Side-chain changes in a minibinder against PhnA

The target was the PhnA protein from Verrucomicrobiae.

Target sequence, possibly a single domain of the protein: MAALQSFGKDLARRAKSKCELCERAGEKLRIFEVPPEQRDPDMGRCLLLCGRCYEQADEPRRFQPGEHWRVLAGMAWSEIPMVQVMAVRLLRRQQDTQAWAREALATLDLEEEMETLVTECV

Starting minibinder sequence: MDLSGYSPAEARRIRTKYLLKLAKELVAEKKSKEEALAELEKQKEILSKEFPENDLDKFVILYEVVVNKKFDQ

Predicted complex (target, then binder):
């Protein structure tokens, strides 16, 4: 969508040209709309992600629990709302199989309104 | 607001609580979603003069959550 492409410079600046979930630098980044998709494009609901994070966040069947996501324990405290939302969603996908994900979730104190955003889509 | 005595994490939590309280108070006064969204646009301009962009972005997102809970039930 043309409006999403217009966000690219501002998103790259916010992300410091790194993946906003795993923080890897030097990779091609893609604009990811945090679900649920909005009628009107909104930069505040977008993330810049590397290909690995994009594919696994976008498609549940491609999601691979494991060590790649350990960084989410820190990202769940992000000042960027949609980074926090996605970090919490992806930690919750792993809580049954990854003790470190359960531990990270246990330390969070989410406002009810942030919880609402997290649970709008699983 | 002066948060220089707090750690970055503590300051962030305090700012989030303040912004959420503000959003709830503003939305509580409104009779329609349209009026609440018009107030949001006014508040974005006012807050942009006093708050960093990240705080404003967070306020917008939280405000919309409060609006939707009140009017989209």
């Amino acid at each position: 969508m043309a409006a999403l492409q217009s966000f690219g410079k501002d998103l790259a600046r916010r992300a410091k040209s790194k993946c906003e979930l795993c923080e890897r630098a030097g990779e091609k980044l893609r604009i990811f709309e945090v679900p649920p998709e909005q009628r009107d494009p909104d930069m505040g609901r977008c993330l810049l992600l590397c290909g690995r994070c994009y594919e696994q966040a976008d498609e549940p069947r491609r999601f691979q629990p494991g060590e790649h996501w350990r960084v989410l324990a820190g990202m769940a405290w992000s000042e960027i709302p949609m980074v926090q939302v996605m970090a919490v969603r992806l930690l919750r996908r792993q809580q049954d199989t990854q003790a470190w994900a359960r531990e990270a979730l246990a330390t969070l104190d989410l406002e009810e309104e942030m919880e609402t955003l997290v649970t709008e889509c699983v | 607001m002066d948060l220089s005595g707090y750690s970055p994490a503590e300051a962030r939590r305090i700012r989030t609580k303040y912004l959420l309280k503000l959003a709830k108070e503003l939305v509580a006064e409104k009779k329609s979603k349209e009026e609440a969204l018009a107030e949001l646009e006014k508040q974005k301009e006012i807050l942009s003069k006093e708050f960093p962009e990240n705080d404003l972005d967070k306020f917008v997102i939280l405000y919309e959550v409060v609006v939707n809970k009140k009017f989209d039930q």

All structures and binding effects described here were computed rather than measured, and would need confirming by experiment.

Variant 1. Owing to Y to F at position 6, E to Q at 50 and I to F at 61, the predicted complex weakened greatly relative to the starting design, which remained the baseline. Of the replaced residues, only I61 had made steady contact, resting against target P81, M82 and L117. A ring may have been too bulky there, but no reliable binding mode emerged to test that idea.

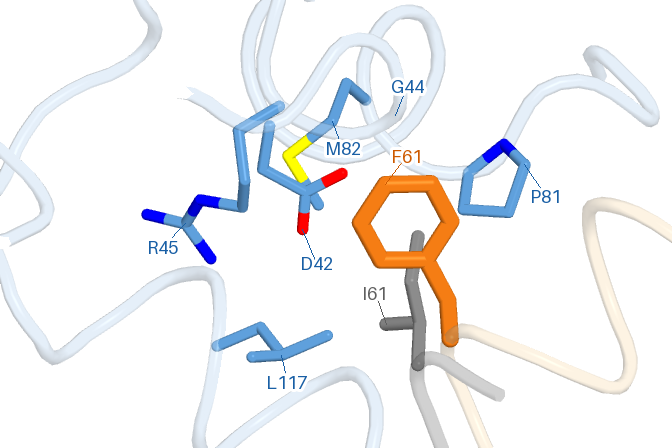
I to F at binder position 61, with the old side chain gray, the new one orange, and target residues including P81, M82 and L117 blue. Only one of the repeated predictions is pictured each time, with dashes for its possible hydrogen bonds; some don't hold up in repeat predictions, and the text doesn't count them.

Variant 2. When L to A at position 20 and K to E at 24 were put into the binder, predicted affinity fell sharply. Binder L20 had lain against target E111 and E113, while K24 formed a salt bridge with E113. The variant could not be placed with confidence, plausibly because it gave up packing and set an acid opposite an acid.

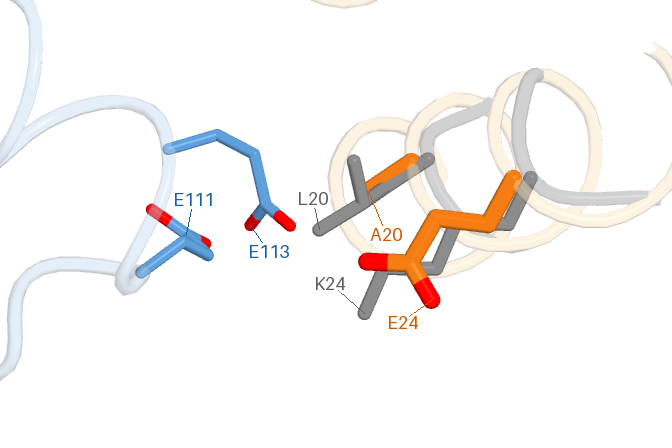
L to A at 20 and K to E at 24, with target E111 and E113.

Variant 3. The bottom line on L to R at position 20, K to I at 58 and V to E at 65 was much poorer predicted binding. Besides L20, this replaced K58, which had touched target P81, and V65, which had met target E113 and L117. The new geometry was uncertain, although a glutamate beside E113 would be expected to repel it.

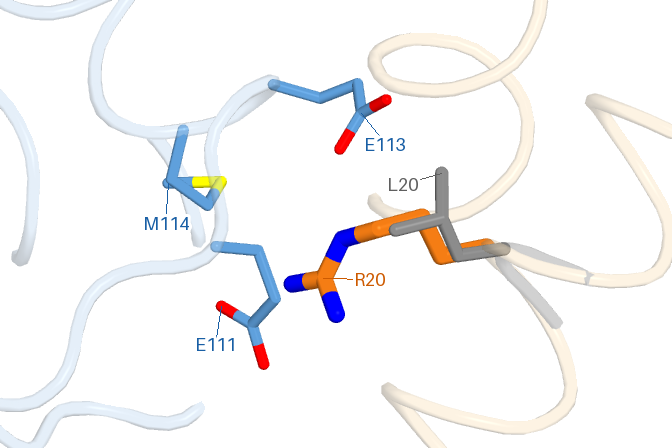
L to R at 20, with target E111, E113 and M114.

Variant 4. With L to F at both positions 20 and 62, the modelled complex weakened. Binder L62 had packed against target M114, and L20 against the nearby glutamates. Rigid rings may have fitted this surface less well than leucines, though their own contacts could not be established.

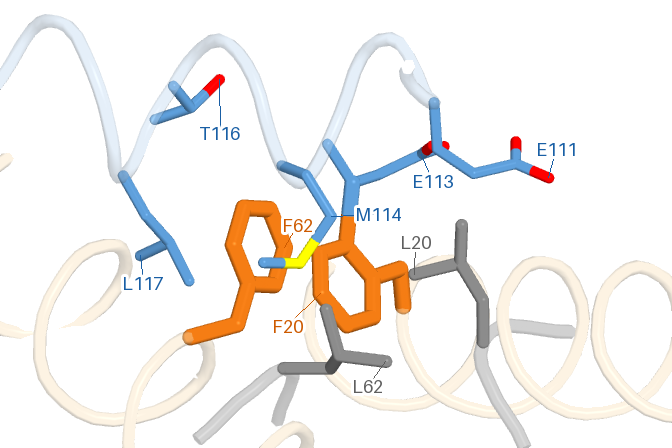
L to F at 20 and 62, with target E111, E113 and M114.

Variant 5. When T to K at position 16 and L to Y at 62 were introduced, predicted affinity dropped steeply. Binder T16 had rested on target E111, and L62 on target M114. No dependable arrangement was found. Lysine might have complemented the acid, but either larger side chain could have crowded the interface.

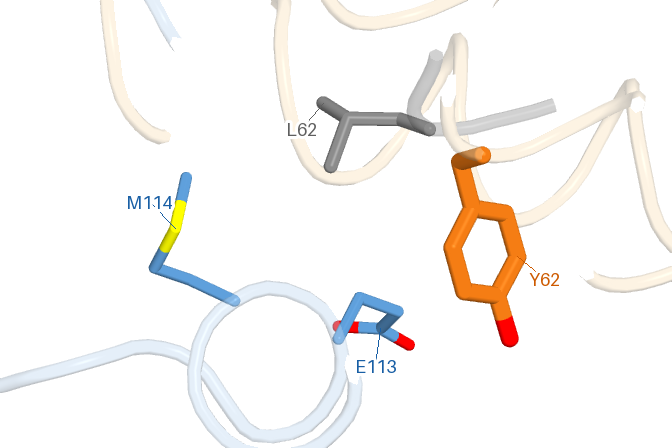
L to Y at 62, with target E113 and M114.

Variant 6. The net result of K to R at position 58 and I to L at 61 was greatly improved predicted binding. R58 kept the contact with target P81 and added hydrogen bonds to the target's S78 backbone and Q84, a bridging role suited to its broad guanidinium group. L61 stayed on target P81 and M82 while exchanging L117 for R45. Elsewhere, binder N54 reached target E79, and binder L62 reached target E113. The mutations were not tested separately, and both entered the new baseline.

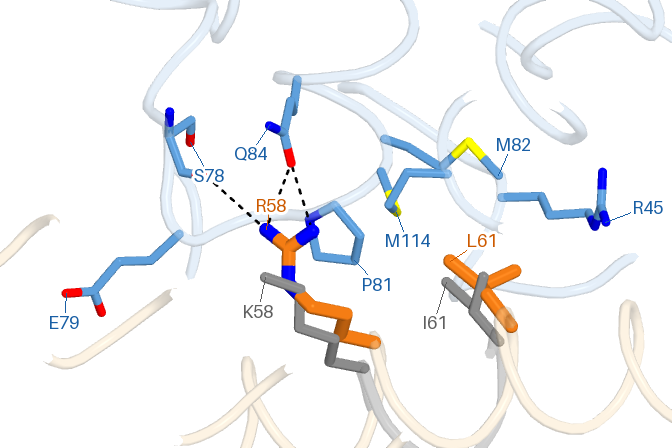
K to R at 58 and I to L at 61, with target R45, S78, P81, M82 and Q84.

Variant 7. Owing to L to F at position 20 and L to Y at 61, the predicted complex became far weaker than the new baseline. Binder L61 had nestled among target R45, P81 and M82, and L20 against target E111 and E113. The variant found no convincing placement, again suggesting that rings were poor substitutes for these aliphatic side chains.

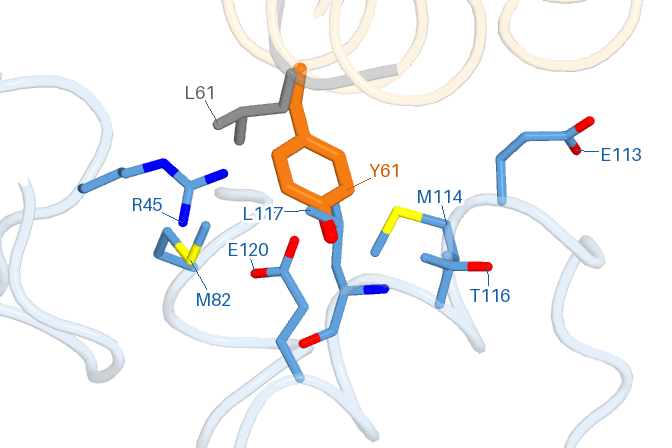
L to Y at 61, with target R45, M82 and L117.

Variant 8. When the binder received L to N at position 20 and R to I at 58, computed affinity fell a long way. Its orientation was left in doubt. An isoleucine side chain could not reproduce the hydrogen bonds to target S78 and Q84, and asparagine offered less nonpolar surface to the stems of target E111 and E113. Either loss may have mattered.

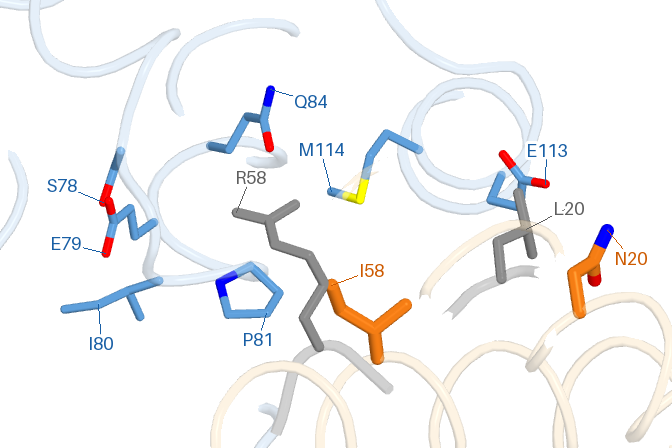
L to N at 20 and R to I at 58, with target S78, Q84 and E113.

Variant 9. The bottom line on D to Y at position 57, V to L at 65 and V to K at 66 was far poorer predicted binding. D57 had touched target P81, V65 had fitted against target E113, T116 and L117, and V66 had only grazed E113. Enlarging the closely surrounded V65 was one possible cause, but there was no trustworthy structure to confirm it.

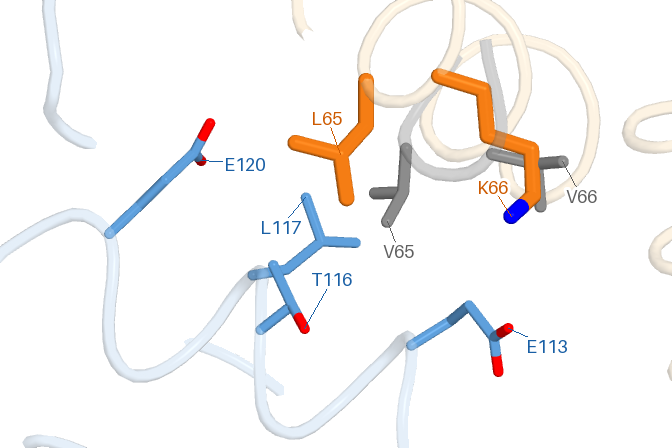
V to L at 65 and V to K at 66, with target E113, T116 and L117.

Variant 10. Following L to A at position 20, K to R at 24 and R to N at 58, the modelled complex weakened severely. Its contacts could not be assigned. Position 24 kept the positive charge that had paired with target E113, so suspicion fell more on the shortened side chains, which may have left gaps beside target E111 and P81.

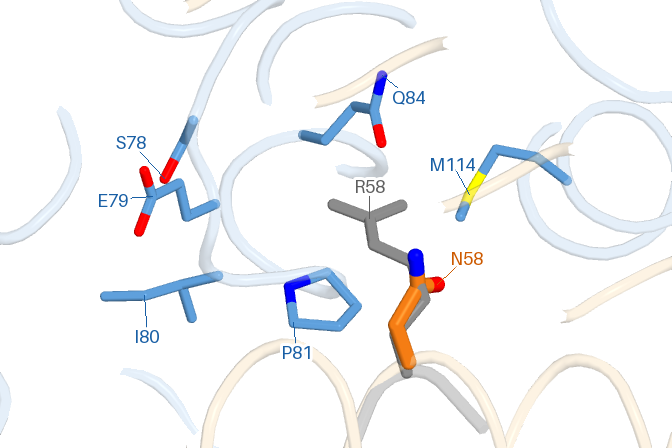
R to N at 58, with target S78, P81 and Q84.

Variant 11. When R to K at position 13, K to Y at 24 and V to K at 65 were combined, predicted affinity plunged. Binder R13 had held target D109 by a salt bridge and a backbone hydrogen bond. No clear binding mode remained. Altering that grip, removing the charge facing target E113, or pushing lysine toward target L117 could each have contributed.

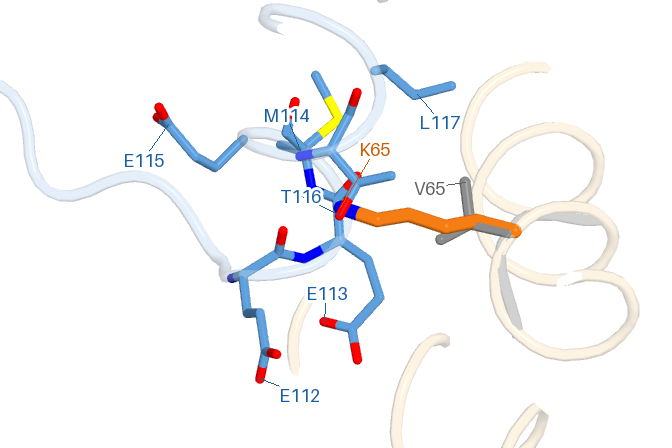
V to K at 65, with target E113, T116 and L117.

Variant 12. The upshot of T to K at position 16 and L to R at 62 was much poorer computed binding. The original residues had packed along target E111, E113 and M114, and their replacements could not be reliably located. Extra positive charge seemed no substitute for a close fit, even on this acidic stretch.

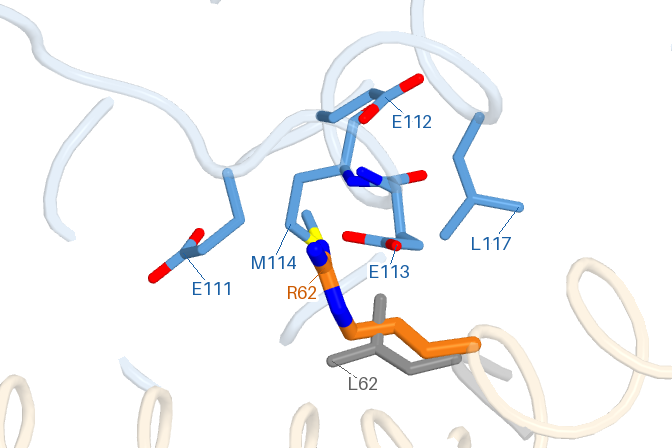
L to R at 62, with target E111, E113 and M114.

Variant 13. Owing to L to P at position 61 and K to R at 69, the predicted complex weakened greatly. P61 touched target M82 and L117 but lost R45 and P81, while binder L62 also reached L117. R69 hydrogen-bonded to target T116 in place of the lysine's salt bridge with target E112. Proline, lacking a backbone NH, may also have strained the binder's third helix, although its effect was not isolated.

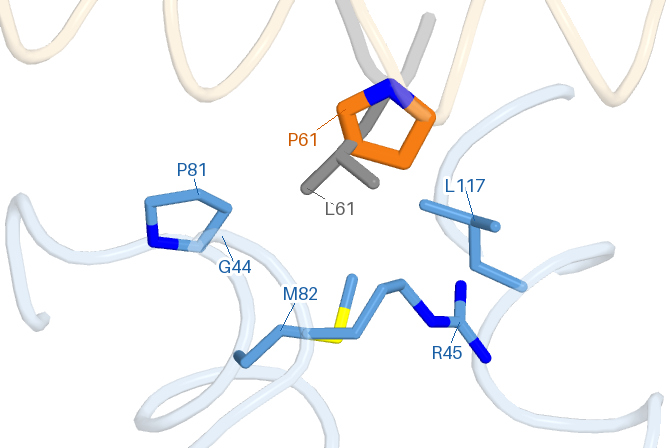
L to P at 61, with target R45, P81, M82 and L117.

Variant 14. When L to V at position 20 and R to Q at 58 were put into the binder, predicted affinity roughly held. V20 kept target E113 but lost E111, and Q58 stayed on target P81 without the arginine's hydrogen bonds. New contacts may have compensated, as binder R12 settled against target W77 and S78, and binder R13 bonded to the backbone of target T107. The baseline was unchanged.

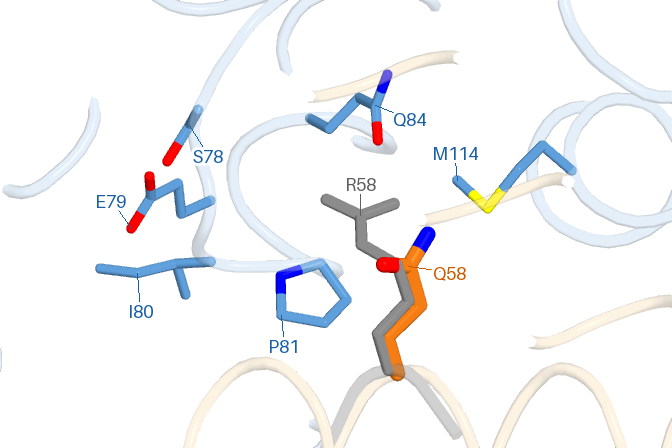
R to Q at 58, with target S78, P81 and Q84.

Variant 15. The bottom line on E to K at position 53 and D to W at 57 was essentially unaffected predicted binding. E53 had only brushed target M43, and K53 had no steady partner. W57 retained target P81 and spread across target R14, M43 and G44. The contacts did not explain why this wider footprint brought no gain, and neither mutation was kept.

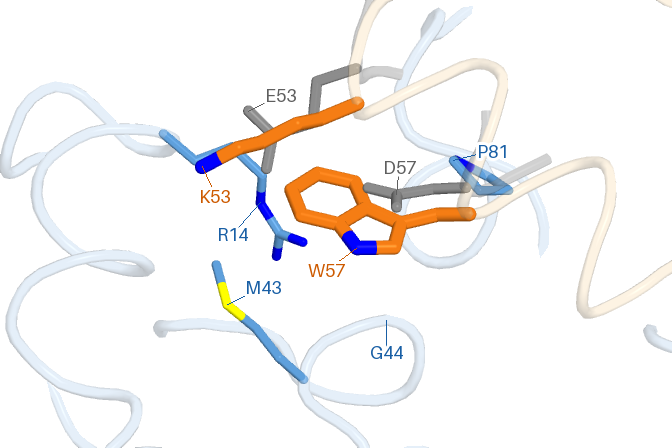
E to K at 53 and D to W at 57, with target R14, M43, G44 and P81.

Variant 16. With R to N at position 13, D to N at 57 and L to H at 62, the modelled complex became much weaker. It had no well-defined geometry. Short, neutral N13 could not preserve the salt bridge to target D109, and polar H62 probably suited target M114 less than leucine had. The effect of N57, whose predecessor touched target P81, was unclear.

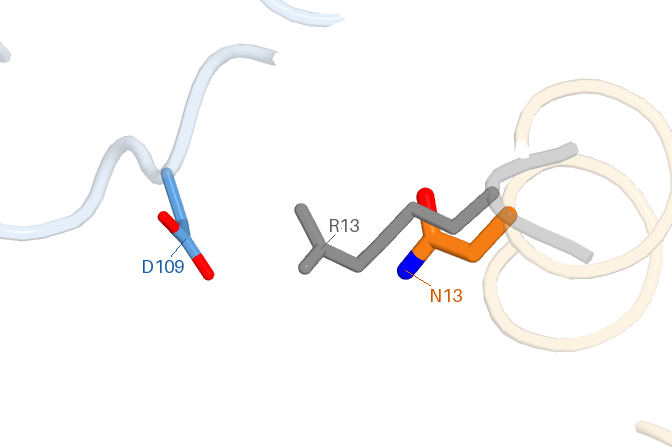
R to N at 13, with target D109.

Variant 17. When A to K at position 9, R to N at 12 and K to R at 69 were introduced, predicted affinity rose sharply. K9 stayed against target W77 and reached the T107 backbone with a hydrogen bond. N12 kept the bond to the target's S78 backbone, adding packing on W77 and a hydrogen bond to Q84. R69 lay against target E112 and E113, formed salt bridges with them, and hydrogen-bonded to the E112 backbone and T116. Binder K17 also met target E111. Since R69 had not formed this network alongside P61, its value probably depended on context. All three mutations passed into the baseline, sharing the credit.

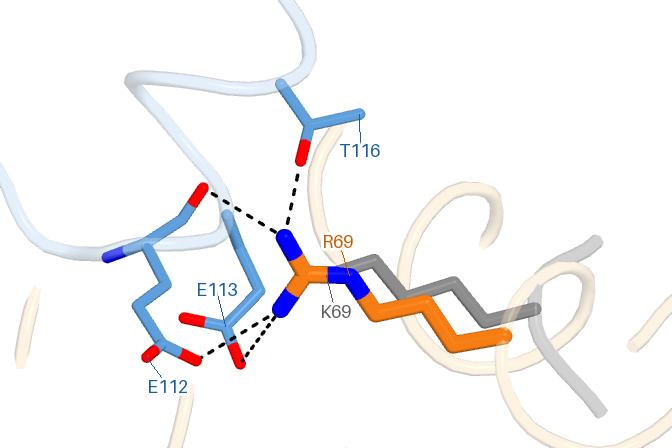
K to R at 69, with target E112, E113 and T116.

Variant 18. The net result of R to H at position 13, V to M at 66 and R to Q at 69 was far poorer predicted binding. The arginines had paired with target D109, E112 and E113, whereas V66 had been marginal. Losing their charges was a plausible cause, though the variant gave no credible bound structure.

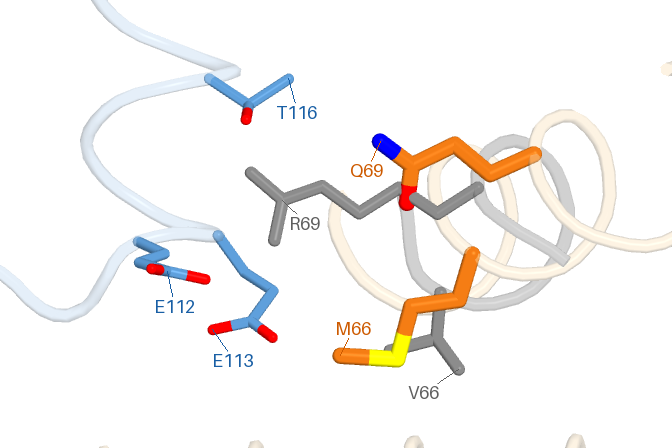
V to M at 66 and R to Q at 69, with target E112, E113 and T116.

The best design overall was variant 17, predicted to bind far better than the start through a confidently modelled interface. It combined R58 and L61 from variant 6 with K9, N12 and R69.

Final sequence: MDLSGYSPKEANRIRTKYLLKLAKELVAEKKSKEEALAELEKQKEILSKEFPENDLDRFVLLYEVVVNRKFDQ

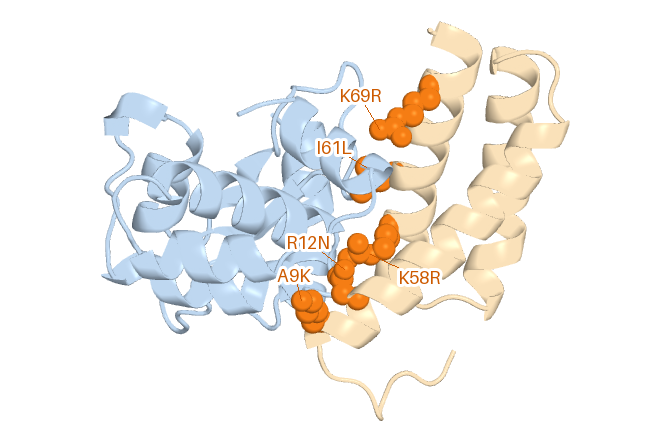
The whole final complex, with the target pale blue, the binder pale orange and side chains that differ from the start as orange spheres.

The predictions favored a compact aliphatic center on the binder's third helix: L61 against target R45, P81 and M82, L62 against E113 and M114, and V65 against E113, T116 and L117. From the first helix, binder T16 and L20 added modestly sized packing groups around target E111.

Around that center, the favored design set positive residues opposite the target's acids: binder R13 at D109, R15 at E79, K24 at E113, and R69 at E112 and E113. Hydrogen-bond donors completed the interface, with binder K9 at the target's T107 backbone and binder N12 and R58 at target S78 and Q84. Valine at 20 with glutamine at 58 was tolerated, as was lysine at 53 with tryptophan at 57.

The predictions disfavored variants with aromatic rings at binder positions 20, 61 or 62, proline at 61, lysine at 16, charge at 62 or 65, or loss of the positive charge at 13, 24 or 69. Because every variant combined mutations, these cautions applied to recurring combinations of changes rather than to any substitution proven harmful alone.